# Tuning a minibinder against a protein arginine phosphatase

The target is a low molecular weight protein arginine phosphatase from Eubacteriales: MYLFVCTGNTCRSPMAAALWRLRGHEAESAGIYAMQGSAASGGAIRAMEEWKIDLGAHRAHPVSADSMARAEKIVAMTGRHAQALLDQFPMYADKIVCMPRDIQDPFGGDDEDYIRCAREIDEALDML

The starting design is a 69-residue minibinder: QNEAMHIAYPIHVYVGEERKPGESKKEAAARYRQELADSGELTPLMEEVFEEILAKLEENPNFLKELFA

Predicted complex (target, then binder):
Amino acid sequence: MYLFVCTGNTCRSPMAAALWRLRGHEAESAGIYAMQGSAASGGAIRAMEEWKIDLGAHRAHPVSADSMARAEKIVAMTGRHAQALLDQFPMYADKIVCMPRDIQDPFGGDDEDYIRCAREIDEALDML
Amino acid sequence: QNEAMHIAYPIHVYVGEERKPGESKKEAAARYRQELADSGELTPLMEEVFEEILAKLEENPNFLKELFA
Repeated sequence: MYLFVCTGNTCRSPMAAALWRLRGHEAESAGIYAMQGSAASGGAIRAMEEWKIDLGAHRAHPVSADSMARAEKIVAMTGRHAQALLDQFPMYADKIVCMPRDIQDPFGGDDEDYIRCAREIDEALDML
Repeated sequence: QNEAMHIAYPIHVYVGEERKPGESKKEAAARYRQELADSGELTPLMEEVFEEILAKLEENPNFLKELFA
């Protein structure tokens, strides 16, 4: 199982996990500062419709030692996320990797920003 | 430290999602603080975090966006 990690677990990491699952893989997602139980952002939910993915059931949760221990790989959306994970969970350093390139935060943007973000994630997953 | 960042992140989400037309990010953050005070949820640590964030937003409206980029 791959664990995708961003800041809030409402935008980038839920989309990355859903797109990885669409490719036939096991995936989970979490956020470094996630507010437990938050829904995916509306922009992320609408963007995932392009892939016929229903993200409406997603509920945010923080990274945990249990989820990181279960993960085969812990995939950070950016280098800053990877560094934060390394600082907090140095025991899992061997499993922590970045996406092939930093995925820009779509939060506060319009639907086109979220769709662009989702497409960047989808392309980056080909190189993962 | 992590505790202050866990308080700051919900403020960032609120000013990005709940900000009213014509309202600044500082004004939205102040309104959120008042809502928490009215509901009895505002702790002394949250008060300290709000004080710092409001001052930073006065100087730079993009402070929270840059902090959590």

The site is mostly target loops. From the binder's first helix, Met5 and His6 rest on target Tyr33, Pro10 and Val13 on Met35, and His12 and Glu17 on Phe107, while Tyr9 spans Thr7, Gly8, Tyr33 and Met35. In the binder's fourth helix, Phe68 meets target Thr7 and Tyr33, and the Leu67 backbone hydrogen-bonds to target Arg80.

All structures and binding outcomes here are computed, not measured.

## Round 1: H6I/A69D

Versus the starting design, H6I/A69D is predicted to be the weaker binder. No reliable pose emerges. Binder His6 lay against target Tyr33, and isoleucine may replace that ring poorly. The binder's terminal Ala69 grazed target Arg80 and Asp105, so aspartate could meet repulsion as well as attraction. Either change could be responsible.

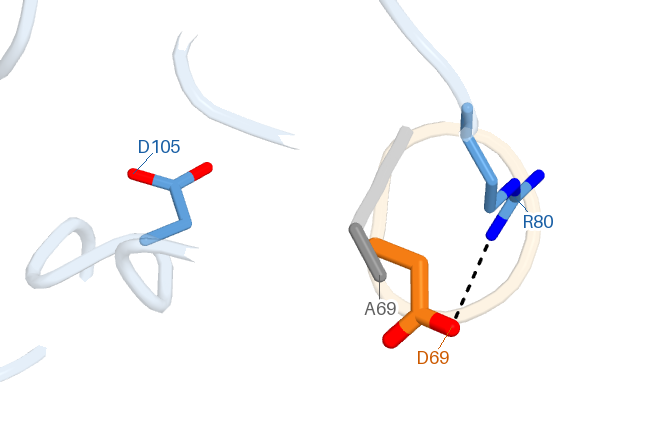
A69D near target Arg80 and Asp105, with the old side chain gray, the new one orange and target residues blue. In every panel, a dashed line is a polar contact in that particular model; only those that persist from model to model count as bonds in the text.

## Round 2: Y9F/F68H

The Y9F/F68H variant is predicted to bind far more weakly than the starting design. Both binder rings originally contact target Thr7 and Tyr33. One loses its hydroxyl, the other becomes smaller and more polar, and the model cannot place the binder confidently.

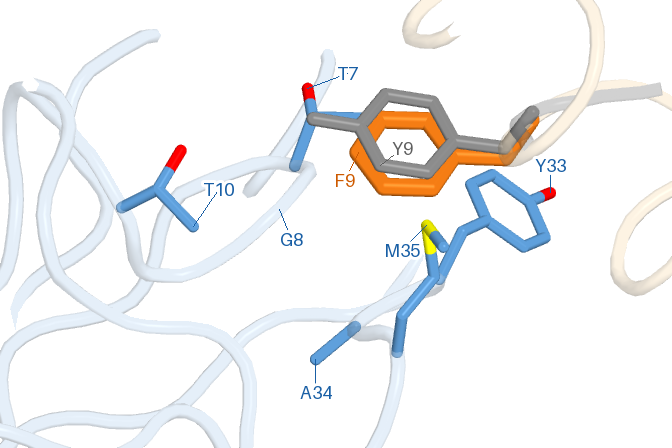
Y9F overlaid on the earlier pose, with target Thr7, Gly8, Thr10, Tyr33, Ala34 and Met35.

## Round 3: K25S

K25S on the binder: predicted binding is about level with the starting design. Neither lysine nor serine at this second-helix position keeps contact with the target, which fits the flat result. Lys25 stays.

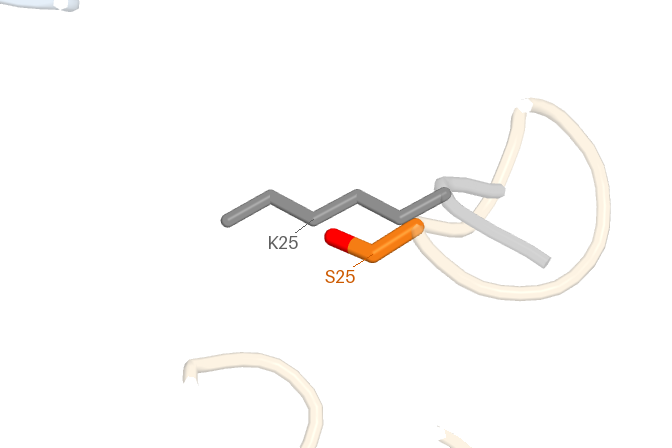
K25S, with no target residue close enough to draw.

## Round 4: Y9K/A69R

Against the starting design, Y9K/A69R is expected to be much the weaker binder. The pose becomes uncertain. Lysine puts a flexible, charged chain where binder Tyr9 covered an uncharged target patch, while the new arginine adds positive charge near target Arg80. Both are plausible costs.

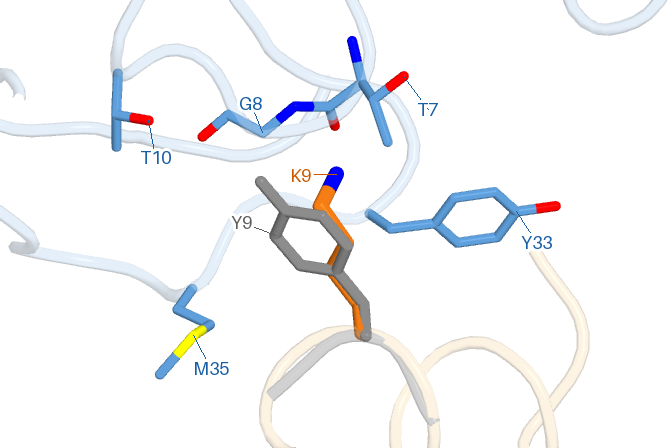
Y9K overlaid on the earlier pose, with target Thr7, Gly8, Thr10, Tyr33 and Met35.

## Round 5: N2H/L67Y

The N2H/L67Y variant is modelled as a weaker binder than the starting design. Binder residue 2 still just brushes target Tyr33 and Gln88, and residue 67 keeps its backbone bond to target Arg80. The added rings gain no contacts, and the interface offers no clear reason for the loss.

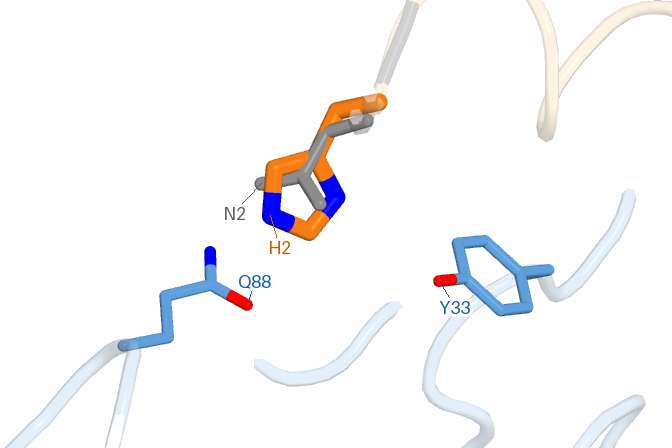
N2H beside target Tyr33 and Gln88.

## Round 6: M46A

M46A on the binder: predicted binding rises above the starting design. This third-helix position has no lasting target contact before or after. Alanine favors helices and might steady the fold, though that is only an inference. M46A is carried forward.

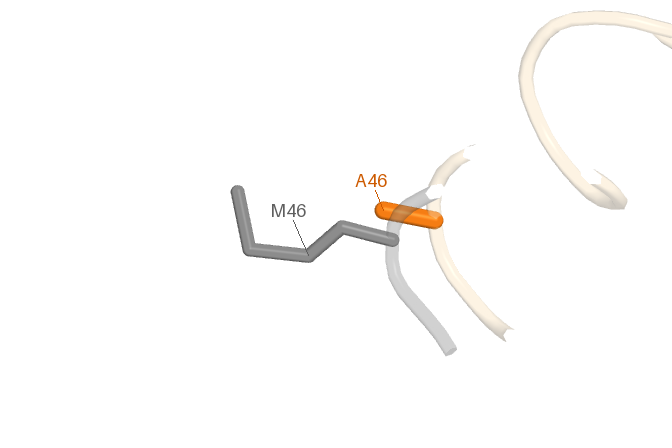
M46A, with no target residue within drawing range.

## Round 7: L67Y/F68M

Versus the best design so far, now the M46A variant, L67Y/F68M is predicted to bind far more weakly. No convincing pose remains. In the parent, binder Phe68 packs against target Thr7 and Tyr33 and also hydrogen-bonds to Thr7 through its backbone. Flexible methionine may not hold that arrangement. A tyrosine at 67 kept its bond to target Arg80 in round 5, so suspicion leans toward F68M.

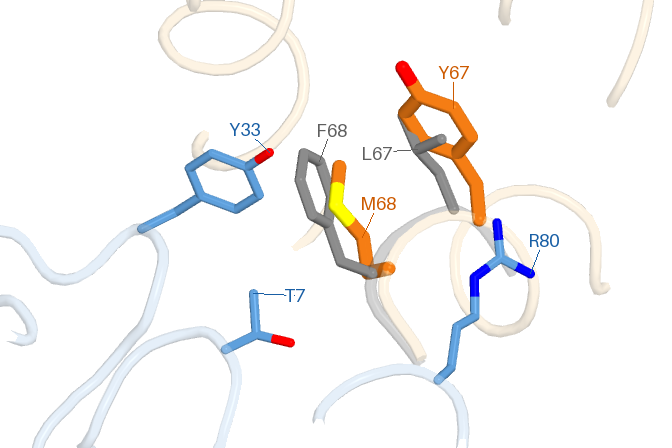
F68M and L67Y with target Thr7, Tyr33 and Arg80.

## Round 8: H6P/L45E/F63Y

The H6P/L45E/F63Y variant is expected to be a much weaker binder than the best design so far. Its placement is unreliable. Proline removes the binder ring lying on target Tyr33 and may distort the first helix. Binder Leu45 and Phe63 had no persistent target contacts, but more polar replacements could disturb the fold.

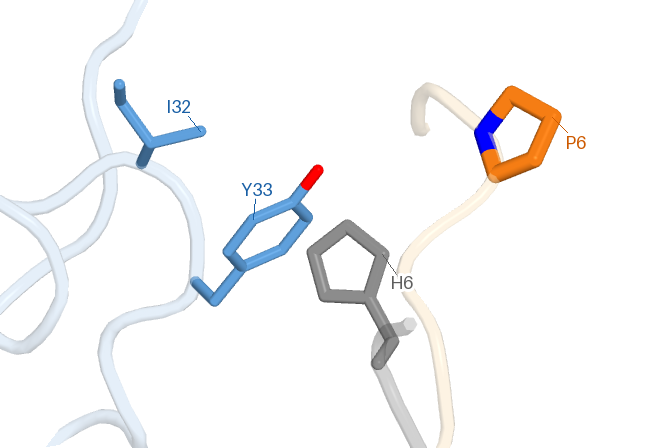
H6P overlaid on the earlier pose, beside target Ile32 and Tyr33.

## Round 9: L45E

L45E on the binder: predicted binding falls below the best design so far. Neither side chain engages the target, so perhaps the leucine supports the binder's own packing. The drop is smaller than in round 8, suggesting that H6P, F63Y or both added to the damage there.

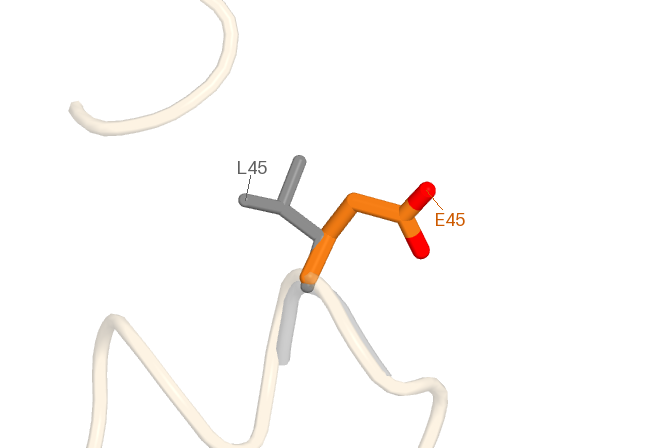
L45E, with no target residue near enough to show.

## Round 10: I53V/L67Q

Compared with the best design so far, I53V/L67Q is predicted to be the stronger binder. Binder residue 53, in the third helix, stays off the interface, and Gln67 retains the backbone bond to target Arg80. The new contacts appear elsewhere: binder Glu17 now hydrogen-bonds to target Ser41 and the Gly108 backbone, and packs against Gly108. A small shift in pose could explain this, but neither change can be credited alone. Both are kept.

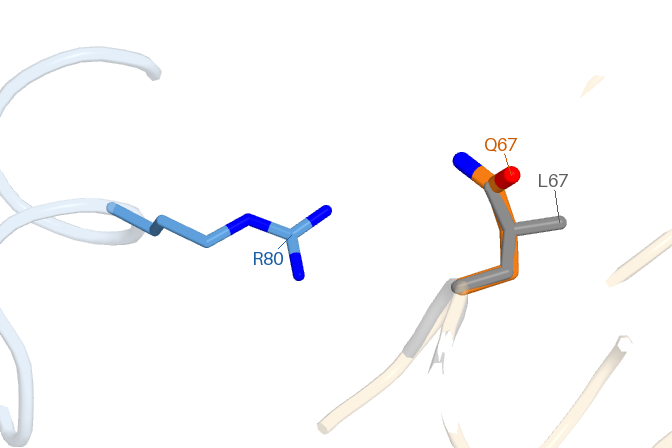
L67Q beside target Arg80.

## Round 11: G16V/Q67L

The G16V/Q67L variant is modelled as binding far more weakly than the best design so far. The model settles on no dependable pose. Binder Gly16 only skimmed target Phe107, and valine adds bulk there, while Q67L restores a leucine that previously bonded to target Arg80 just as glutamine does. These contacts do not explain so large a drop.

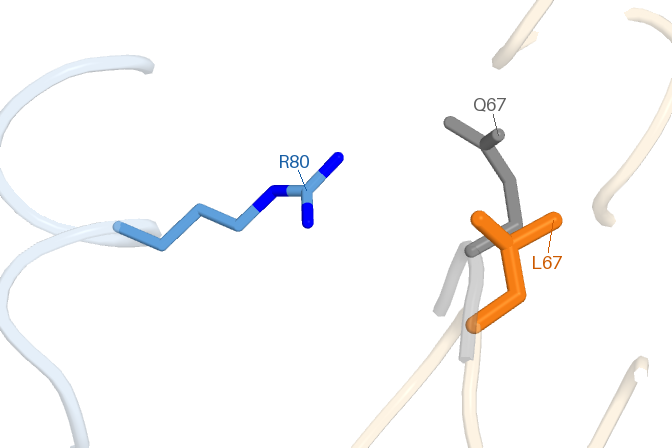
Q67L beside target Arg80.

## Round 12: G16V/E18R/Q67L

G16V/E18R/Q67L on the binder: predicted binding improves on the best design so far. Binder Val16 now packs against target Phe107, and Val13 reaches it too, giving the aromatic ring more nonpolar cover. Binder Leu67 keeps the backbone bond to target Arg80, while Glu17 gives up the contacts gained in round 10.

Only E18R separates this variant from round 11, so it makes the difference in this background. Yet binder residue 18 holds no regular target contact as glutamate or arginine. The charge reversal may stabilize the helix or suit the target's net negative charge. All three changes are carried forward.

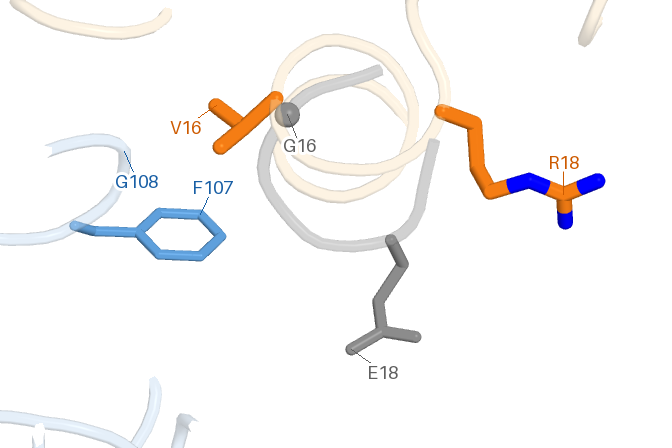
G16V and E18R with target Phe107 and Gly108.

## Round 13: E66K

Versus the best design so far, E66K is predicted to bind about equally well. Binder residue 66 hydrogen-bonds to target Arg80 through its backbone in both versions, which probably explains why reversing its charge matters so little. Glu66 stays.

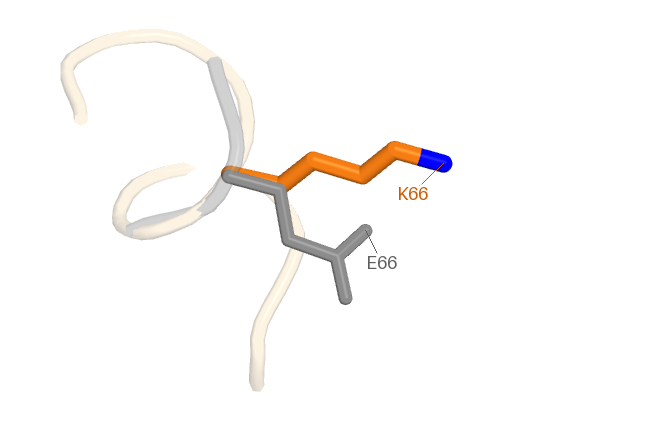
E66K, with no target residue close enough to draw.

## Round 14: E17F/E66Q/F68I

The E17F/E66Q/F68I variant is expected to be a far weaker binder than the best design so far. It has no trustworthy pose. Phenylalanine at binder position 17 could crowd target Phe107, and branched isoleucine at 68 lacks the flat face that met target Thr7 and Tyr33. E66Q seems the least likely cause, since lysine was tolerated there.

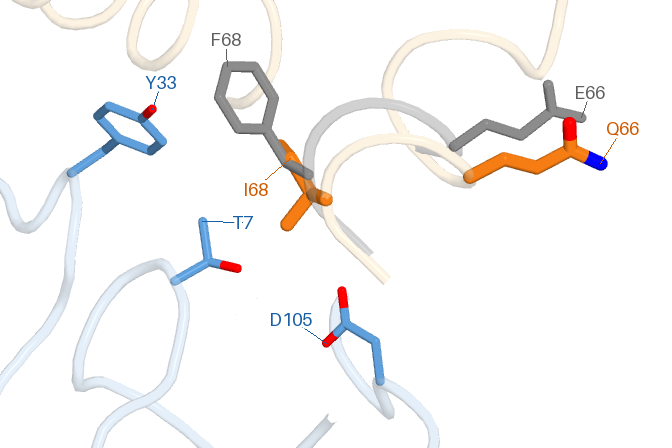
F68I and E66Q overlaid on the earlier pose, with target Thr7, Tyr33 and Asp105.

## Round 15: V13Y/V16M/F68S

V13Y/V16M/F68S on the binder: predicted binding drops far below the best design so far. The docking is again uncertain. Both binder valines on target Phe107 become larger and may no longer fit, while serine removes most of the surface that binder Phe68 offered target Thr7 and Tyr33.

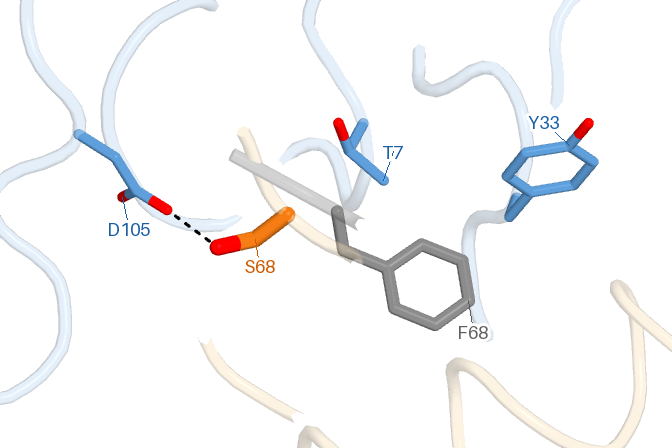
F68S with target Thr7, Tyr33 and Asp105.

## Round 16: V13A/F68M/A69G

Against the best design so far, V13A/F68M/A69G is predicted to be much the weaker binder. No clear pose survives. Alanine shortens the binder side chain bridging target Met35 and Phe107, and methionine again replaces the ring at 68. Glycine may loosen the binder's tail, which lightly touched target Thr7, Arg12, Arg80, His81 and Asp105. Their separate effects are unknown.

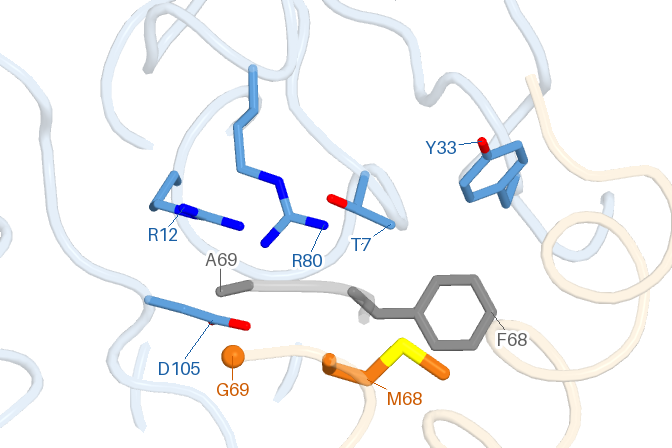
F68M and A69G with target Thr7, Arg12, Tyr33, Arg80 and Asp105.

## The final design

The best design overall comes from round 12 and carries G16V/E18R/M46A/I53V, with Leu67 restored. It has a confidently modelled interface and is predicted to bind far better than the start.

Its sequence is: QNEAMHIAYPIHVYVVERRKPGESKKEAAARYRQELADSGELTPLAEEVFEEVLAKLEENPNFLKELFA

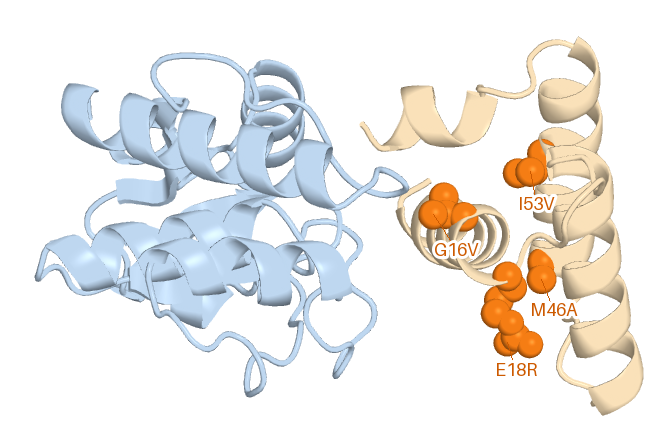
The final complex, with the target pale blue, the binder pale orange and side chains that differ from the start as orange spheres.

## What this target wants

The predictions favor aromatic binder residues against target Thr7 and Tyr33, specifically Tyr9 and Phe68, with Met5 and His6 also covering Tyr33. Every variant replacing Tyr9 or Phe68 fares far worse, although each carries other changes too.

Target Met35 and Phe107 appear to suit compact nonpolar side chains: binder Pro10 on Met35, Val16 on Phe107 and Val13 between them. Binder His12 and Glu17 add to the cover on Phe107. Valine at 16 succeeds here only alongside Arg18.

Target Arg80 bonds to the binder backbone at 66 and 67, so placement seems to count for more than side-chain identity, though both variants with Tyr67 lose ground. Away from the interface, the predictions favor binder Ala46 and Leu45. They argue against charge at 45 and, less certainly, against proline at 6, charge at 9 or 69, and bulky rings at 13 or 17.